# A minibinder against a DUF4440 domain

The target is a DUF4440 domain-containing protein from Sphingobacteriaceae. Its binding site combines strands, loops and helical residues, and presents aromatic, aliphatic and polar side chains to a helical binder of 93 residues.

Target sequence: MESEILKLEAQLIAAILSSDVKVLDQLLHDELIFVNHLGMVLSKKEDLAPHISGDLKITELAVLNQQLHLFGDTCAVVVSKNIRGIYLDQPFENGVKFTRIWKLFNEHWKVIAASSVSC

Starting binder: MTLHEMLRKIVKILKKKGLFNLNAFAFIRHVAGNESPKAAKKYYKKYGLEVDEKVFKEFKKAVKEVFKENGKERYIDVIDKELDKVIEEVEKD

All structures and binding outcomes here are computed rather than measured. Each design is compared with the parent, the best design so far, which at first is the starting binder.

## 1. Position 4

Against the target, the form with H to M at position 4 is predicted to perform far worse than the parent. In the binder's first helix, H4 lies against target A49, P50, D55 and Y87 and hydrogen-bonds to S53, D55 and Y87. Methionine yields no reliable binding geometry, plausibly because it cannot replace the imidazole's polar interactions.

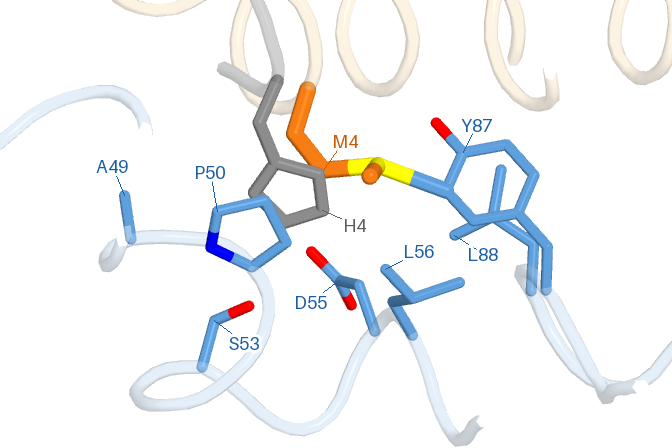
H to M at position 4 near target S53, D55 and Y87, with the old side chain gray, the new one orange and target residues blue. Throughout, dashed lines are the polar contacts of just the one model drawn; the text goes by what most predictions agree on, which may be fewer bonds.

## 2. Position 75

If Y to M at position 75 is introduced, predicted binding weakens sharply. Binder Y75, in the fifth helix, rests on target G39 and M40. The variant cannot be placed with confidence, suggesting that a flexible chain is a poor replacement for the broad ring.

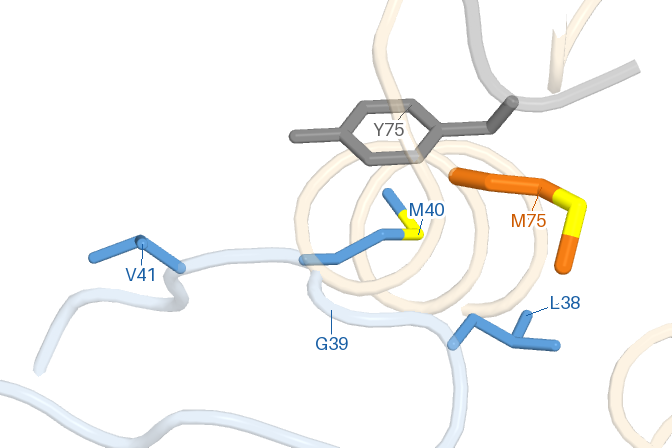
Y to M at position 75, with the variant laid onto the earlier design's pose, near target G39 and M40.

## 3. Position 36

With S to D at position 36, the binder is predicted to perform like the parent. The loop serine only grazes target N94, S118 and C119. Aspartate settles against S118 and makes a backbone hydrogen bond to it, without evident benefit. The parent stays.

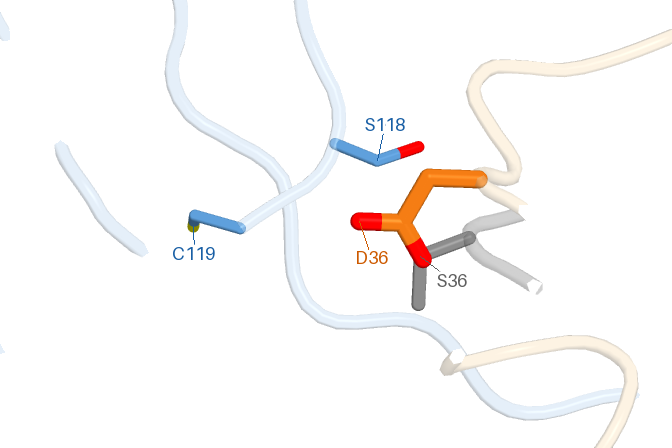
S to D at position 36, beside target S118 and C119.

## 4. Positions 29 and 34

The form with R to M at position 29 and N to L at position 34 performs better in the prediction and becomes the parent. In the second helix, M29 keeps the arginine's contact with target F92. Loop residue 34 leaves target H37 and S118 to nestle against L56, Y87 and F92, and its backbone hydrogen bond moves from S118 to N94. Binder S36 gains a hydrogen bond to N94 as G33 loses one.

Covering this hydrophobic patch with leucine is a plausible explanation, although the substitutions arrive together and neither can take sole credit.

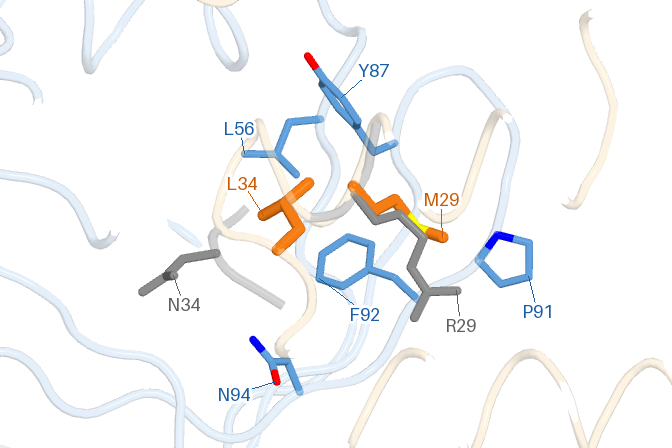
R to M at position 29 and N to L at position 34, with the old binder laid onto the new pose, near target L56, Y87 and F92.

## 5. Position 31

If V to L at position 31 is introduced, binding is expected to stay about the same. The valine, in the second helix, brushes target H37 and L38. The longer leucine packs against L38, but this added contact does not displace the parent.

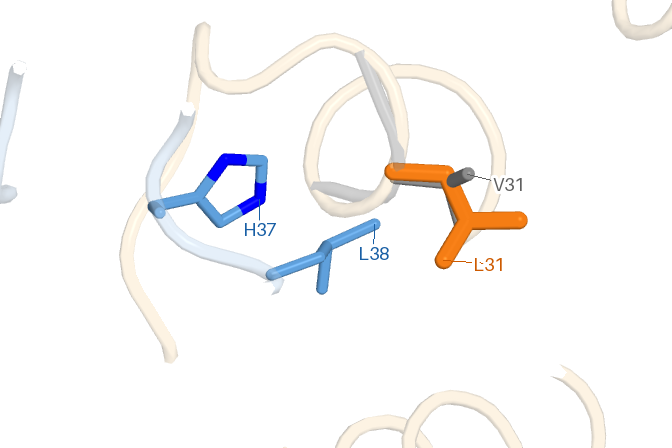
V to L at position 31, beside target H37 and L38.

## 6. Positions 22 and 74

With L to K at position 22 and R to E at position 74, the binder is predicted to match the parent, which is retained. Residue 22, in the second helix, skims target Q90 in either form. Residue 74, in the fifth, has no lasting target contact with either charge, so both probably lie outside the working interface.

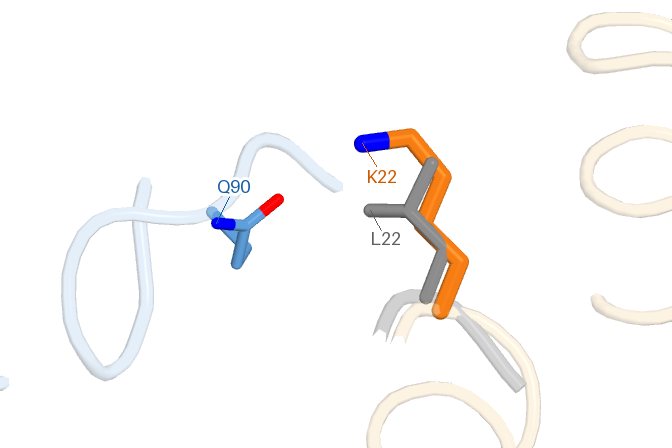
L to K at position 22, near target Q90.

## 7. Positions 7 and 79

The form with L to W at position 7 and I to D at position 79 performs far worse than the parent in the model. In the first helix, L7 lightly touches target Y87, and tryptophan only grazes Y87 and L88. In the fifth, aspartate gives up the packing of I79 on target L38.

The binder shifts, with T2 and H4 leaving target A49 and I28 leaving Y87. Added bulk, a charge facing a hydrophobic partner, or both could be responsible.

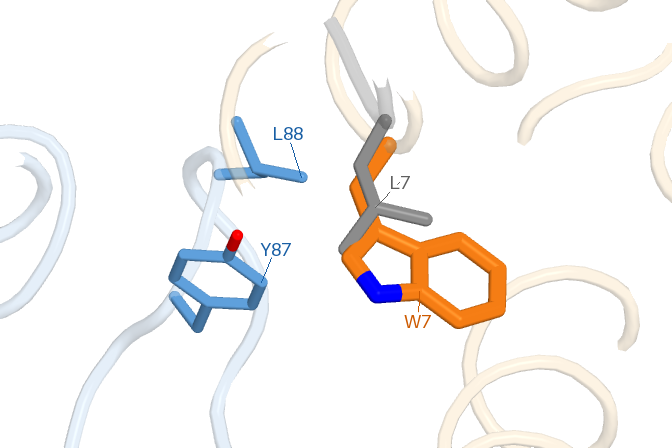
L to W at position 7, near target Y87 and L88.

## 8. Position 20

If F to L at position 20 is introduced, predicted binding improves, and this design becomes the parent. Neither side chain at this loop position makes steady contact with the target. Elsewhere, binder A39 gains packing on target N94 while F25 loses it on Y87. The contacts do not explain the gain, which may be indirect.

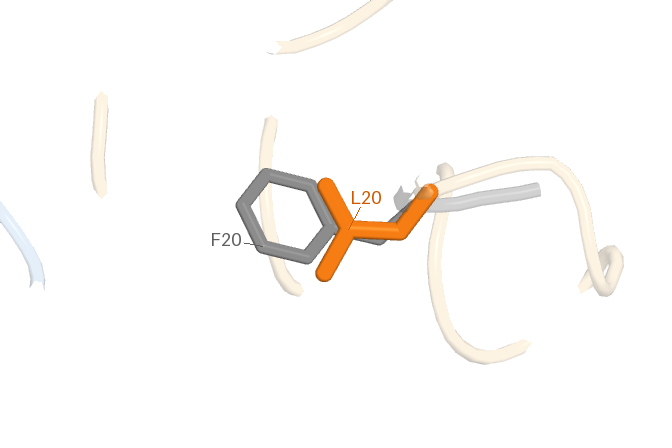
F to L at position 20, with no target residue close enough to be drawn.

## 9. Positions 2 and 4

With T to A at position 2 and H to Y at position 4, the binder is predicted to fall far below the parent. In the N-terminal loop, alanine retains little of the threonine's contact with target E46. Tyrosine keeps P50 but loses the hydrogen bonds to S53, D55 and Y87, and binder E82 leaves target L38. A larger polar ring apparently cannot reproduce histidine's geometry, though position 2 may contribute.

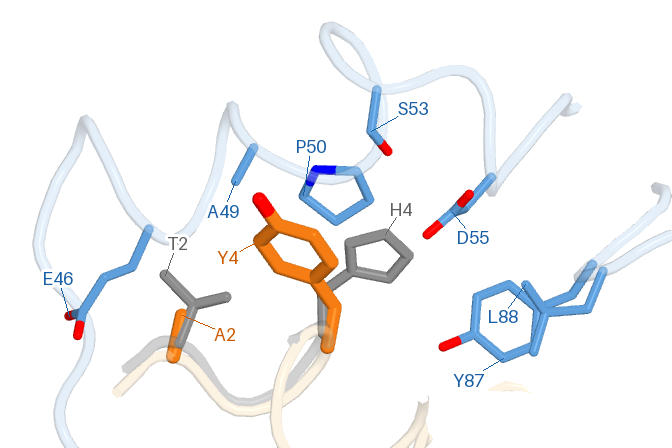
T to A at position 2 and H to Y at position 4, near target E46, P50, S53, D55 and Y87.

## 10. Positions 4 and 47

Against the target, the form with H to M at position 4 and Y to M at position 47 is predicted to perform far worse than the parent. M4 touches target P50 and Y87 but makes no hydrogen bonds. In the third helix, residue 47 loses a faint contact with target P91. Binder A32 and E82 also release Y87 and L38, respectively. Given design 1, the missing histidine is the likelier cause.

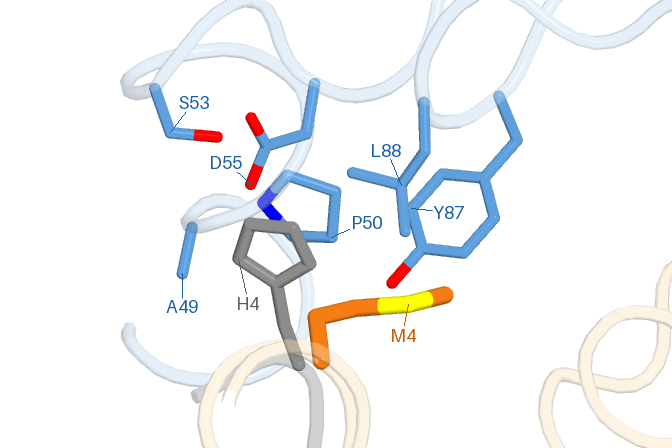
H to M at position 4, near target P50, S53, D55 and Y87.

## 11. Positions 29 and 33

If M to K at position 29 and G to N at position 33 are introduced, predicted binding stays about the same. Lysine keeps the methionine's contact with target F92, gives up Y87 and Q90, and hydrogen-bonds to the P91 backbone. In the loop, G33 makes a backbone hydrogen bond to target H37, whereas asparagine packs on H37 and bonds to it and S116. Binder E35 also bonds to the target's E93 backbone. Polar gains may offset lost packing, and the parent stays.

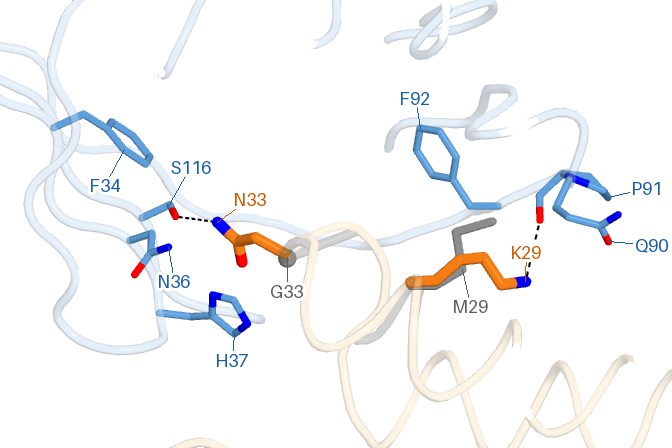
M to K at position 29 and G to N at position 33, near target H37, P91, F92 and S116.

## 12. Positions 28 and 29

With I to L at position 28 and M to I at position 29, the binder is predicted to underperform the parent. Residue 28, in the second helix, moves from target Y87 to L88, while residue 29 keeps F92 but loses Y87 and Q90. Both remain hydrophobic, so shape probably matters: together they withdraw from Y87.

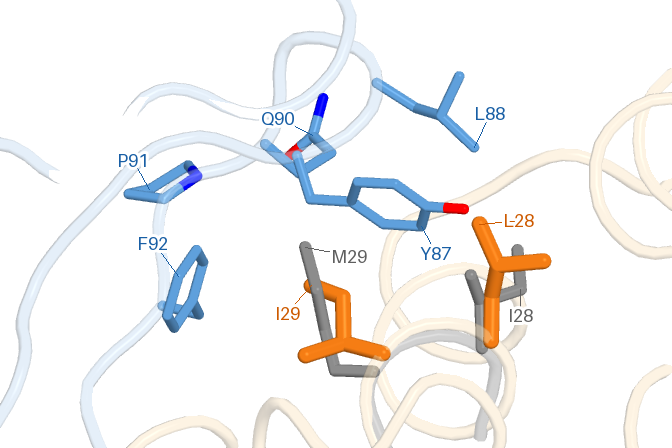
I to L at position 28 and M to I at position 29, near target Y87, L88, Q90 and F92.

## 13. Positions 3 and 32

The form with L to W at position 3 and A to F at position 32 is computed to perform far worse than the parent. In the first helix, tryptophan extends the leucine's contact with target M40 to L38 and L42 and adds a backbone hydrogen bond to E46. In the second, phenylalanine reaches P50 as well as the alanine's partner, Y87.

Binder R8 gains target L88, while G33 loses its bond to H37. The wider contacts do not explain the decline, though either ring may crowd a close fit.

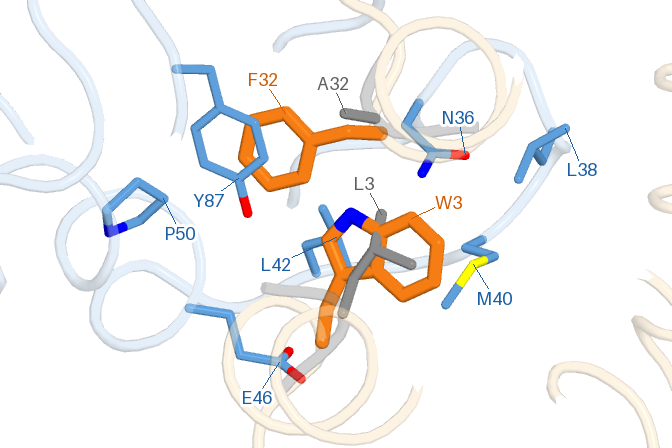
L to W at position 3 and A to F at position 32, near target L38, M40, L42, P50 and Y87.

## 14. Position 39

If A to K at position 39 is introduced, binding is expected to change little. Binder A39, in the third helix, sits against target N94, whereas lysine merely brushes N94 and G95. Binder L34 and S36 lose backbone hydrogen bonds to N94, while G33, E35 and Y75 gain bonds to target N94, E93 and V41, respectively. The exchange appears even, and the parent stays.

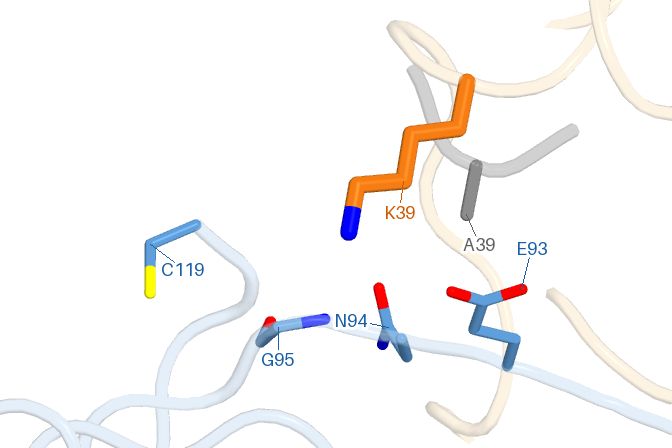
A to K at position 39, near target N94 and G95.

## 15. Positions 4 and 75

With H to E at position 4 and Y to D at position 75, the binder is predicted to underperform the parent by a wide margin. Glutamate keeps a hydrogen bond to target Y87 but loses those to S53 and D55, and brings negative charge close to D55. Aspartate scarcely reaches target M40, where the tyrosine rested. The binder's H30, A39 and I79 also lose contacts. Charge repulsion and lost packing may both contribute.

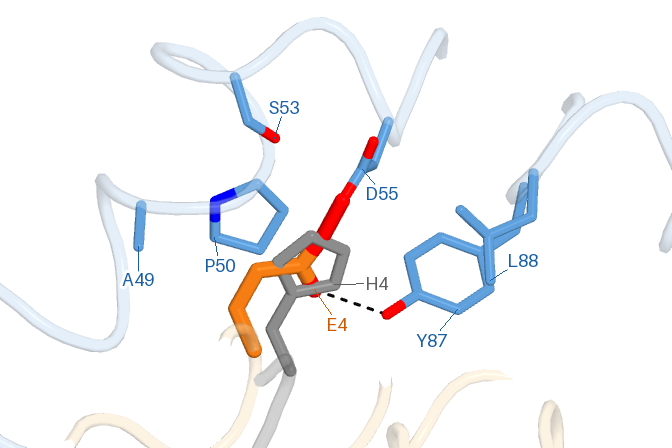
H to E at position 4, near target S53, D55 and Y87.

## 16. Position 22

Against the target, the form with L to W at position 22 is predicted to perform on a par with the parent, which is kept. The leucine's glancing contact with target Q90 disappears, and tryptophan finds no stable partner. As in design 6, this position seems peripheral.

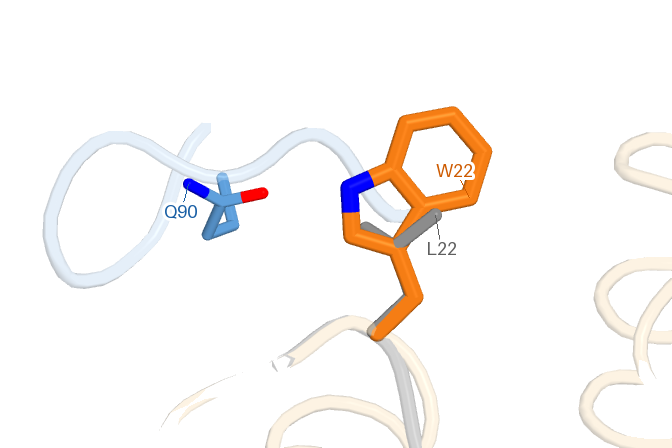
L to W at position 22, near target Q90.

## 17. Position 34

If L to S at position 34 is introduced, predicted binding weakens, so the parent stays. Serine retains target F92 and the backbone hydrogen bond to N94 but no longer reaches L56 or Y87. Binder I28 and A39 also lose Y87 and N94, respectively. This single substitution supports the inference that leucine's hydrophobic bulk matters here.

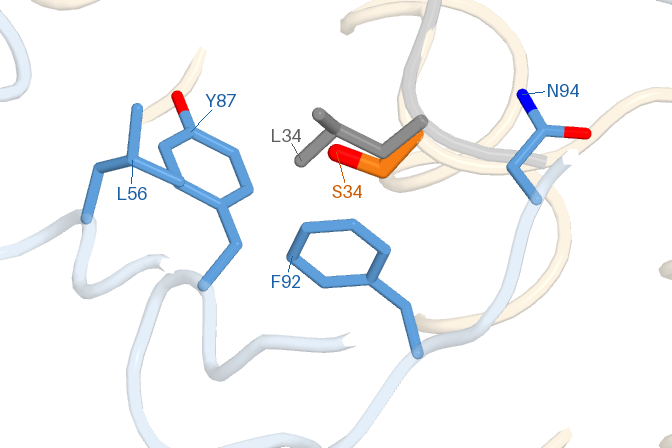
L to S at position 34, near target L56, Y87, F92 and N94.

## What the target asks of a binder

The best binder is design 8, which carries F to L at position 20, R to M at position 29 and N to L at position 34. It is predicted to bind far better than the starting binder, with a confidently modelled interface.

Final binder: MTLHEMLRKIVKILKKKGLLNLNAFAFIMHVAGLESPKAAKKYYKKYGLEVDEKVFKEFKKAVKEVFKENGKERYIDVIDKELDKVIEEVEKD

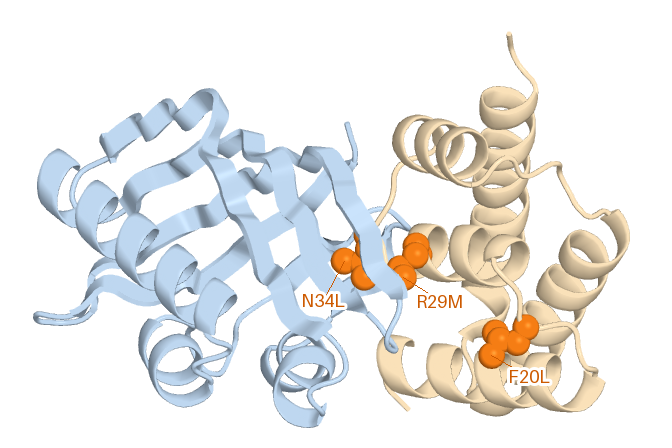
The final complex, with the target pale blue, the binder pale orange and side chains that differ from the start as orange spheres.

The predictions favor histidine at binder position 4, hydrogen-bonded to target S53, D55 and Y87, with binder R8 forming a salt bridge to D55 nearby. They favor hydrophobic cover around target L56, Y87 and F92, supplied by binder L34 with I28, M29 and A32. Position 29 also accepts lysine, at least alongside N33. Target M40 and L38 call for nonpolar surfaces, provided by the binder's Y75 ring, L3, F67 and I79. Away from the interface, leucine is preferred to phenylalanine at position 20, while binder positions 22, 31, 36, 39 and 74 tolerate the substitutions tried.

The predictions argue against replacing H4 or Y75 and against a small polar residue at position 34. On the evidence of paired substitutions only, they also discourage large rings at positions 3, 7 and 32 and acidic residues facing target D55, M40 or L38. At this site, the modelled fit and chemistry of a contact matter more than simply adding contacts.